Side-chain replacements in a nanobody against a Spo0A C-terminal domain-containing protein

The surface covered by this nanobody is largely helical, with aliphatic and aromatic side chains interspersed with glutamates and other polar residues. It belongs to a sporulation initiation factor Spo0A C-terminal domain-containing protein from Erysipelotrichaceae. Nothing here was measured: every structure and every effect on binding is a prediction.

Target sequence: MKFDGKYDKVIQEIAEEEGITVQDVRIYMEEAIEKAYSANNPSFMKMFGYKKPTIEEFIEIVTMNLQKSRS

Starting nanobody: QVQLVESGGGLVQAGGSLRLSCAASGYTSSILLMGWFRQAPGKEREGVAAMILGGDETLYADSVKGRFTISRDKGKNTVYLQMDSLKPEDTATYYCAAVLWLGIPSDLYHWGQGTQVTVSS

Structure prediction before any mutation:
């Protein structure tokens, strides 16, 4: 997978803070992404290219949007 | 409901420094990332700096690299933007933004009300 392992630390810290397993964090994030994708919100689709992102793609893209300085 | 409160803006002479703070409250789930955007009159809002709160990864706009530093308090969802070597072109309203790990809504970012930074020559 693209970005495999890059966000493992991030996911682990969410799991510790929430008091659940890493697997549960991944399941819940996938469900949230699926719900947002299924709503067909134009802003969501524009950001992710009209495809459902993986967890890692989601984190990467929202982080990259904060990095960009172009109008 | 998530609330983000910015503070630390003000008027400063070119070459000076300011430190912005953003405290998050009212969130029902962990914050994935926090960051800063800015908007000057007549310009598009632009990203300035971001921090992924798990793992401490940081990112910066090219225009502020080496001058601005994003950081956080351990154990809290408070982030700071240390702004050094300020220039008149840094003049803008600075907005704190956050993304929750479970709140992946159509309106992705939660926004603060903004704090004004004015850099005089």
């Amino acid at each position: 997978m693209k970005f495999d392992g890059k966000y493992d630390k991030v996911i682990q810290e969410i799991a510790e803070e929430e008091g659940i397993t890493v697997q549960d964090v991944r399941i819940y994030m996938e469900e949230a992404i699926e719900k947002a994708y299924s709503a067909n919100n134009p802003s969501f689709m524009k950001m992710f290219g009209y495809k459902k992102p993986t967890i890692e793609e989601f984190i990467e893209i929202v982080t990259m949007n904060l990095q960009k300085s172009r109008s | 409901q998530v609330q983000l409160v910015e503070s630390g803006g003000g008027l400063v002479q070119a070459g000076g420094s300011l430190r912005l703070s953003c405290a998050a409250s009212g969130y029902t789930s962990s914050i994935l990332l926090m960051g800063w955007f800015r908007q000057a009159p007549g310009k598009e809002r632009e990203g300035v700096a971001a921090m992924i709160l798990g793992g401490d990864e940081t990112l910066y706009a090219d225009s502020v690299k080496g001058r601005f530093t994003i950081s956080r308090d351990k154990g809290k969802n408070t982030v700071y933007l240390q702004m050094d070597s300020l220039k008149p072109e840094d003049t803008a309203t600075y907005y704190c933004a956050a993304v929750l790990w479970l709140g992946i809504p159509s309106d992705l970012y939660h926004w603060g009300q903004g704090t004004q930074v004015t850099v005089s020559s």

Numbering is sequential along each chain and follows no antibody scheme. At the start, the nanobody's CDR3 lay across target residues including Ile14, Tyr28, Phe44 and Phe58, while CDR2 reached Tyr7, Val10 and Thr63. Each variant was made from, and compared with, the best design so far, called the reference.

1. A50L left the modelled interaction about the same. In CDR2, both alanine and the larger leucine rested against target Leu66, so the added bulk found no new partner. In CDR3, Tyr109 gained packing on target Val62 while Leu108 lost it. The starting design remained the reference.

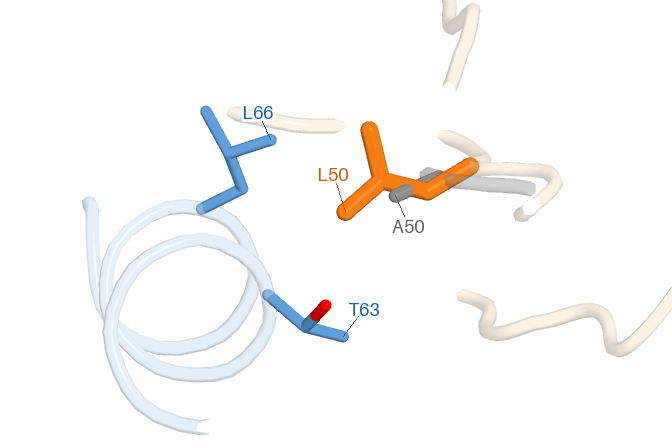
A50L beside target Thr63 and Leu66, with the old side chain in gray, the new one in orange and target residues in blue. The close-ups each come from a single predicted structure, whose polar contacts are dashed; the text follows the consensus of the predictions, so the two can differ.

2. I52M + L59A came out level in the prediction. Methionine at CDR2 position 52 kept the contacts with target Tyr7 and Val10 but exchanged Thr63 for Ile59. The shorter alanine at binder position 59 still reached target Gln67 and lost Thr63. This rearrangement of nonpolar contacts was not carried forward.

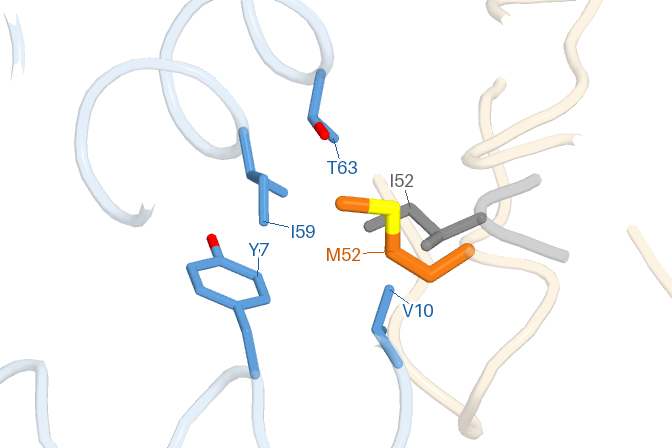
I52M with target Tyr7, Val10, Ile59 and Thr63.

3. G54A was computed to be favorable. The CDR2 glycine had only grazed target Val10 and Glu13, whereas alanine packed against Val10. A methyl group can cover a little nonpolar surface and restrict a flexible loop, and either may have helped. The gain came even though binder Ser30 lost its hydrogen bonds to target Glu17 and Glu18. This variant became the reference.

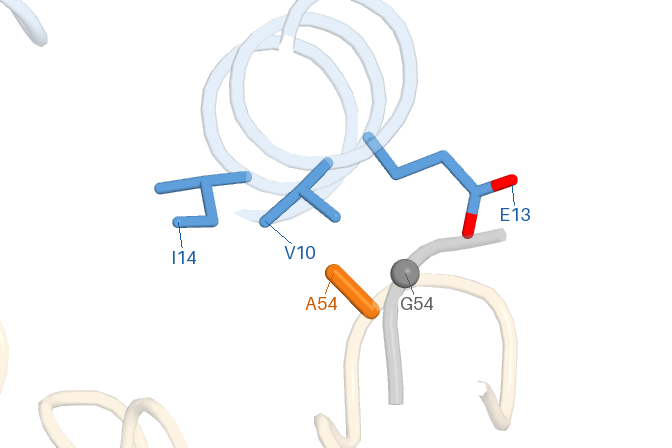
G54A with target Val10, Glu13 and Ile14.

4. Y109L came out far behind in the prediction. In this reference, the CDR3 tyrosine made only glancing contact with target Met47, Val62 and Asn65. The leucine variant could not be placed on the target with confidence, so its contacts offered no explanation, and it was dropped.

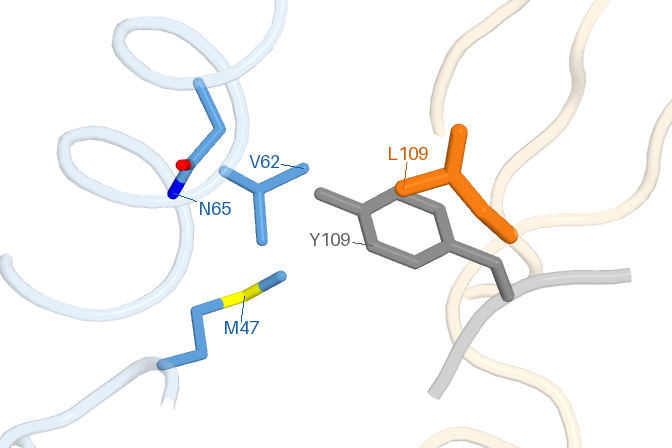
Y109L with target Met47, Val62 and Asn65.

5. With I52Y + L102K, the modelled interaction got stronger. Tyr52 gave up isoleucine's contact with target Tyr7, kept Val10 and Thr63, added Ile59 and hydrogen-bonded to Thr63. A ring bearing a hydroxyl plausibly suits this mixed nonpolar and polar patch. In CDR3, Lys102 packed on target Tyr28, which leucine had only brushed. The framework also gained a backbone hydrogen bond from Ala49 to target Leu66 and packing of Phe37 on target Asn65, although Ala54 lost target Val10. Credit could not be divided between the replacements, and both joined the reference.

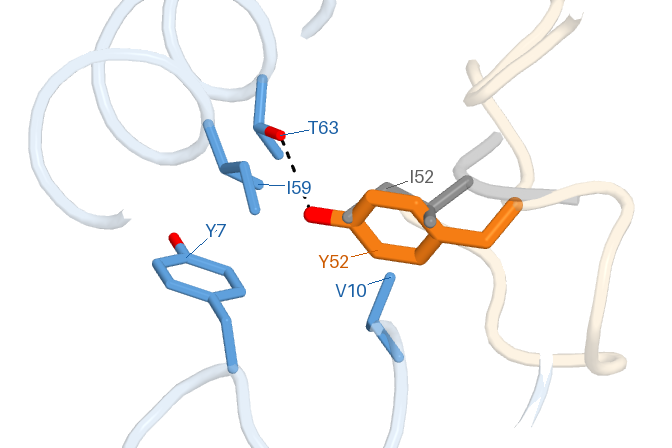
I52Y with target Tyr7, Val10, Ile59 and Thr63.

6. E57R had a neutral predicted effect. The CDR2 glutamate had no lasting contact with the target, and arginine merely skimmed target Lys9, Val10 and Glu13, perhaps too loosely for the charge reversal to matter. Binder Leu32 lost its packing on target Ile59. The reference was unchanged.

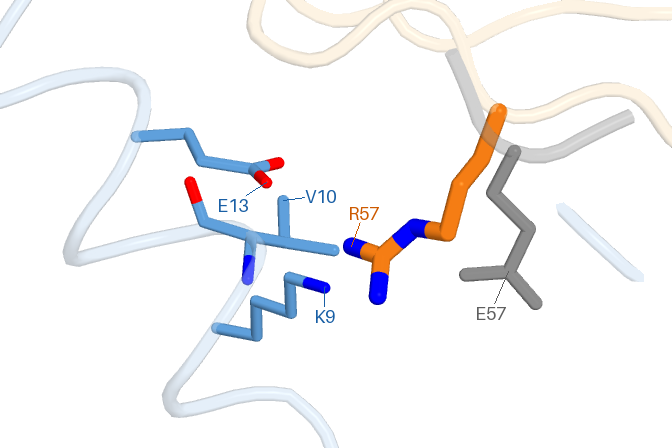
E57R with target Lys9, Val10 and Glu13.

7. S29H + L108F was computed to be unfavorable. In CDR1, His29 formed a hydrogen bond to target Glu18, which serine had hardly touched. In CDR3, Phe108 kept leucine's contacts with target Phe44, Met47, Phe48 and Phe58 and added Ala36. However, the backbone bond between binder Ala49 and target Leu66 disappeared. The larger ring may have shifted the nanobody, but neither replacement was tested alone, and neither was kept.

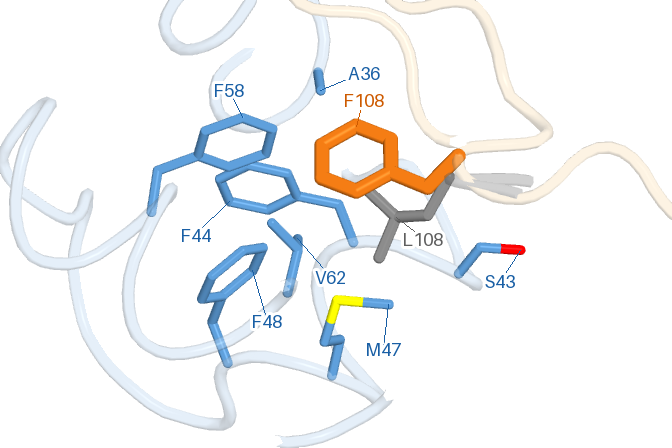
L108F with target Ala36, Ser43, Phe44, Met47, Phe48, Phe58 and Val62.

8. Y109L, now on the updated reference, made the modelled interaction much weaker. Here Tyr109 had packed on target Val62 and Leu66 and hydrogen-bonded to Asn65 and the Val62 backbone. Leucine, shorter and without a hydroxyl, only brushed target Met47. The bond from binder Ala49 to target Leu66 went too, and new CDR3 contacts with target Ala32, Lys35 and Ala36 evidently did not compensate. Tyrosine stayed.

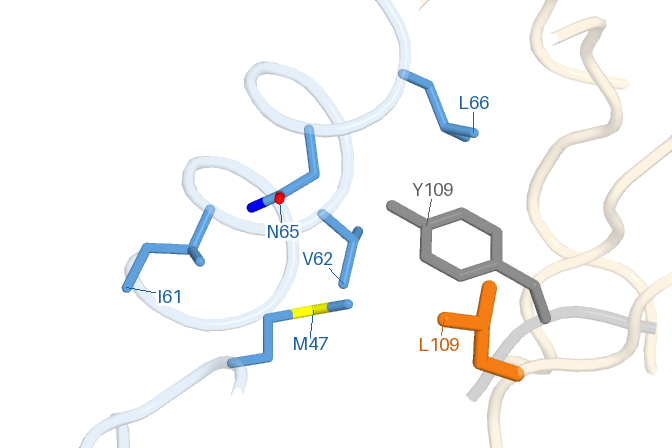
Y109L with target Met47, Ile61, Val62, Asn65 and Leu66.

9. The predicted effect of E57R + G103D was positive. Neither residue at CDR2 position 57 held a steady target contact, and CDR3 position 103 only grazed target Ala32 before and after, so the contacts did not explain the gain. Since E57R alone had been neutral on this same reference, G103D or the combination was the likely source, possibly through loop shape. Both replacements entered the reference.

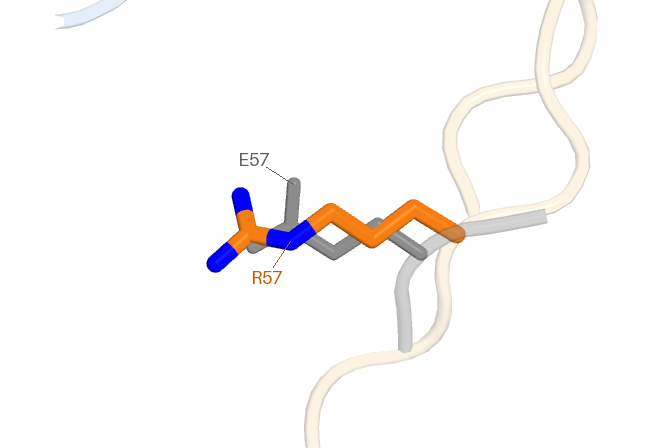
E57R, with no target residue close enough to be drawn.

10. Y109H came out behind in the prediction. Histidine is aromatic and can form hydrogen bonds, yet it reproduced none of tyrosine's interactions with target Val62, Asn65 and Leu66 and only skimmed Met47, probably for lack of reach. The framework's backbone bond to target Leu66, made by Val48 in this reference, was lost, as was the packing of binder Tyr52 on target Thr63. The variant was set aside.

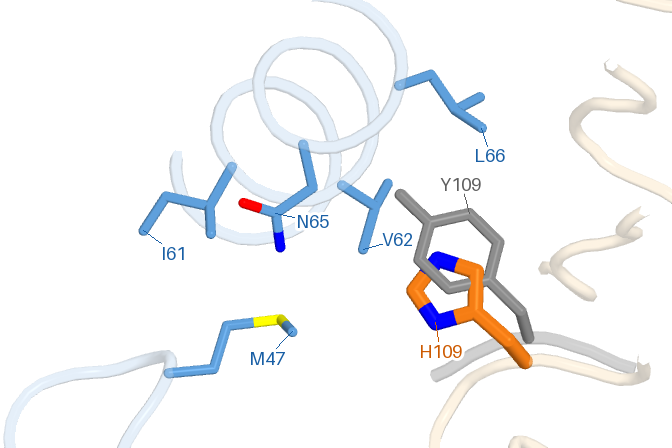
Y109H with target Met47, Ile61, Val62, Asn65 and Leu66.

11. Y52N + A54G had a strongly negative predicted effect. Asn52 barely reached target Val10 and lost both the packing and the hydrogen bond at Thr63. Ala54 had by now been resting on target Glu13 and Ile14, whereas glycine only grazed Glu13. Binder Ser30 regained hydrogen bonds to target Glu17 and Glu18, which apparently could not offset the shrinking of both CDR2 side chains. Their separate costs were unresolved, and the reference stood.

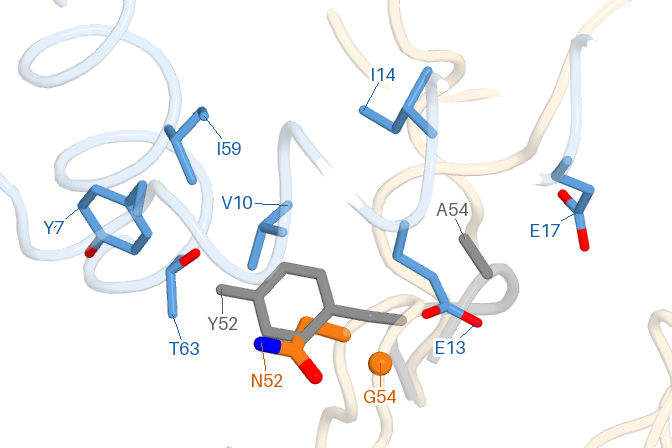
Y52N + A54G with target Tyr7, Val10, Glu13, Ile14, Glu17, Ile59 and Thr63.

12. L33P was computed to be highly unfavorable. At this CDR1 position, proline kept leucine's contact with target Leu66 and added Val62, and binder Ser30 again bonded to target Glu17 and Glu18. But binder Phe37 lost target Asn65, Val48 lost its backbone bond to target Leu66, and Tyr52 lost target Val10. Proline constrains the backbone and lacks an amide hydrogen, so it may have distorted the surrounding binding surface. Leucine was retained.

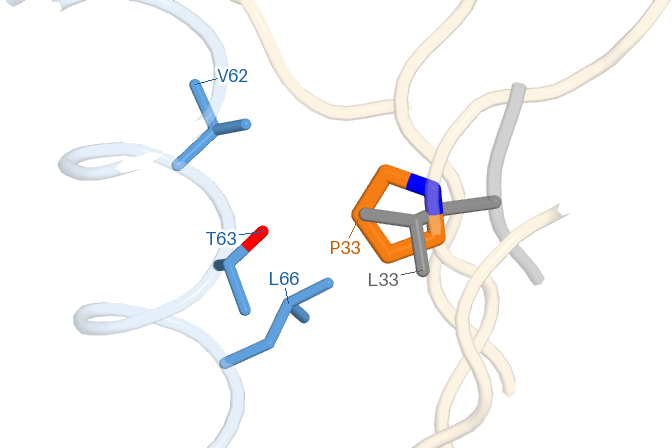
L33P with target Val62, Thr63 and Leu66.

13. D103L made no appreciable difference in the prediction. Like aspartate, leucine only brushed target Ala32, suggesting that this CDR3 position did not need a negative charge. Elsewhere, binder Arg57 formed a salt bridge with target Glu13 while approaching the like-charged Lys9, and binder Gly47 gained a backbone bond to target Lys68. The reference kept Asp103.

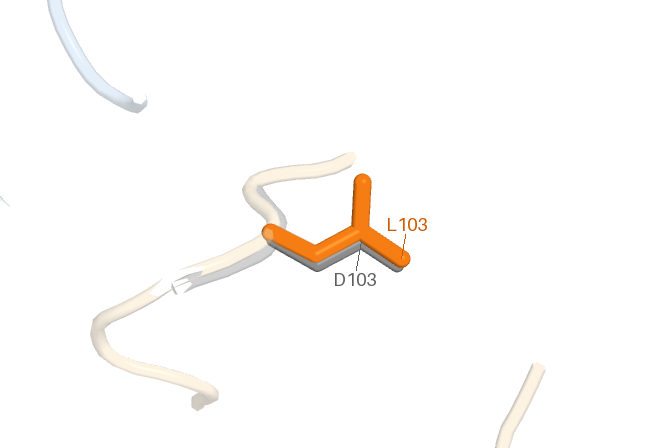
D103L, with no target residue near enough to be shown.

14. Y52I weakened the modelled interaction greatly. Isoleucine still packed on target Val10 and Thr63 but could not hydrogen-bond to the threonine. The framework contacts of Phe37 with target Asn65 and Val48 with target Leu66 also vanished, and binder Ala54 moved from target Ile14 to Val10. This single reversion showed that the reference depended on Tyr52, perhaps because its ring and hydroxyl set the position of the whole nanobody. It was not adopted.

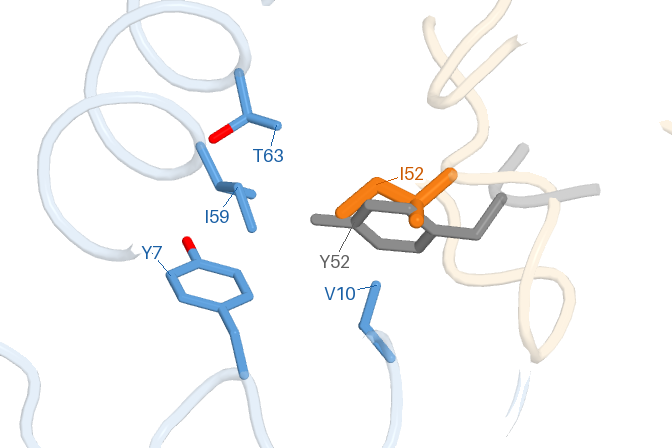
Y52I with target Tyr7, Val10, Ile59 and Thr63.

15. L32F + Y109W fell well behind in the prediction. In CDR1, Phe32 traded target Ile59 for Val10, Ile14 and Phe58. Trp109 retained packing on target Val62 but lost Leu66 and tyrosine's hydrogen bonds. The bond from binder Val48 to target Leu66 was also lost, while binder Arg57 gained a salt bridge to target Glu13. Losing Tyr109 fitted the earlier results, though Phe32 could have shared the blame. Both replacements were discarded.

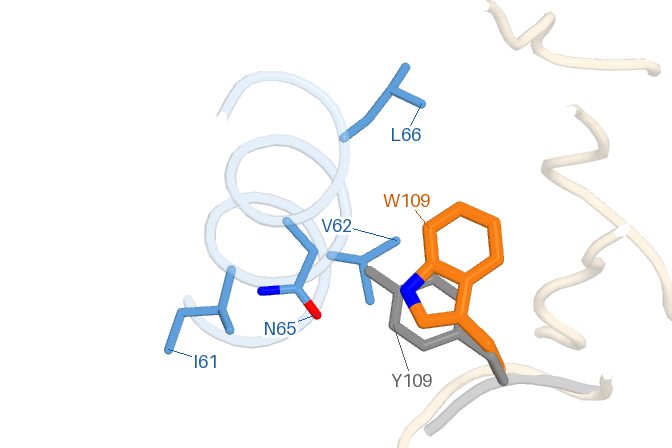
Y109W with target Ile61, Val62, Asn65 and Leu66.

16. For D103P + S106P, the predicted effect was negative. Pro103 lost the faint contact with target Ala32, while Pro106 packed on the target's loop residue Asn41 as serine had. Binder Lys102 left target Tyr28 for a salt bridge with Glu18, Val99 lost target Phe58, and Tyr109 lost its hydrogen bond to target Asn65. One or both prolines may have reshaped CDR3, and the reference was kept.

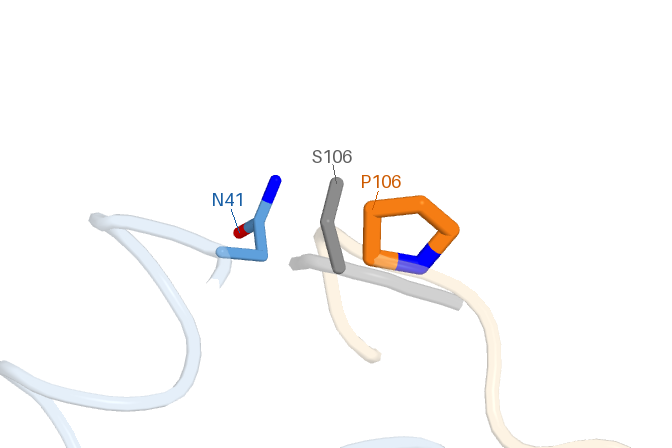
S106P with target Asn41.

17. Y109N was computed to be unfavorable. Asparagine can form hydrogen bonds but was presumably too short to make tyrosine's, and it only grazed target Met47. Binder Val48 lost its backbone bond to target Leu66, while Ser106 and Leu108 lost target Asn41 and Phe48, respectively. The reference again kept tyrosine.

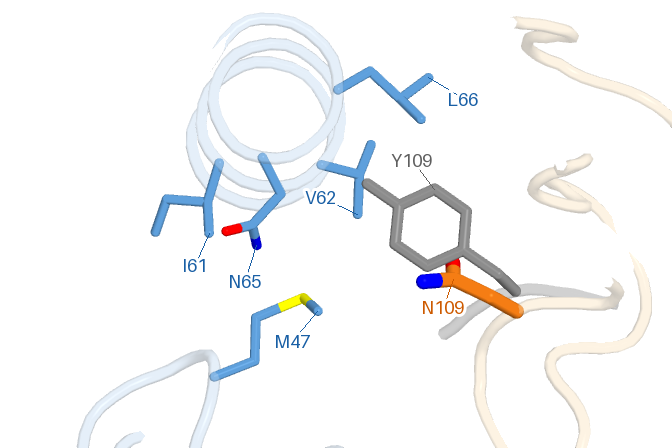
Y109N with target Met47, Ile61, Val62, Asn65 and Leu66.

The best design overall was variant 9, carrying I52Y + G54A + E57R + L102K + G103D. It came out far ahead of the starting nanobody in the prediction, with moderate confidence in the modelled interface.

Final nanobody: QVQLVESGGGLVQAGGSLRLSCAASGYTSSILLMGWFRQAPGKEREGVAAMYLAGDRTLYADSVKGRFTISRDKGKNTVYLQMDSLKPEDTATYYCAAVLWKDIPSDLYHWGQGTQVTVSS

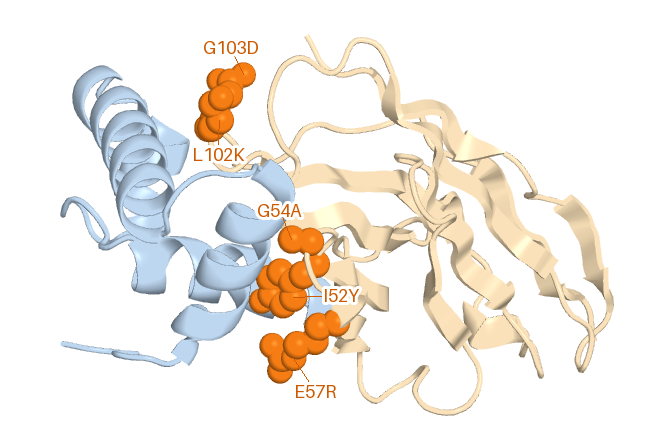
The whole final complex, with the target in pale blue, the binder in pale orange and side chains that differ from the start as orange spheres.

For this target, the predictions favored tyrosines that both packed and hydrogen-bonded: binder Tyr52 at target Val10 and Thr63, and binder Tyr109 at target Val62, Asn65 and Leu66. They also favored alanine over glycine at binder position 54, near target Val10, Glu13 and Ile14.

Nonpolar side chains carried much of the remaining interface. Binder Trp101 covered target Ile14, Val25, Tyr28 and Met29, Ile104 met target Ala32, Ile33, Ala36 and Phe58, and Leu108 sat against target Phe44, Met47, Phe48 and Val62. Trp101 and Ile104 were never varied. Binder Leu33, Phe37 and Ala50 surrounded target Leu66, whose backbone bond to the framework was lost in many of the variants predicted to be weaker. Binder positions 50, 57 and 103 tolerated quite different side chains.

The predictions argued against giving up either tyrosine or placing proline at binder position 33. Paired CDR3 prolines and phenylalanine at binder position 32 or 108 also warranted caution, though these were seen only in combinations. Extra hydrogen bonds or salt bridges to the target's glutamates did not make up for losses around its Val62 to Leu66 stretch.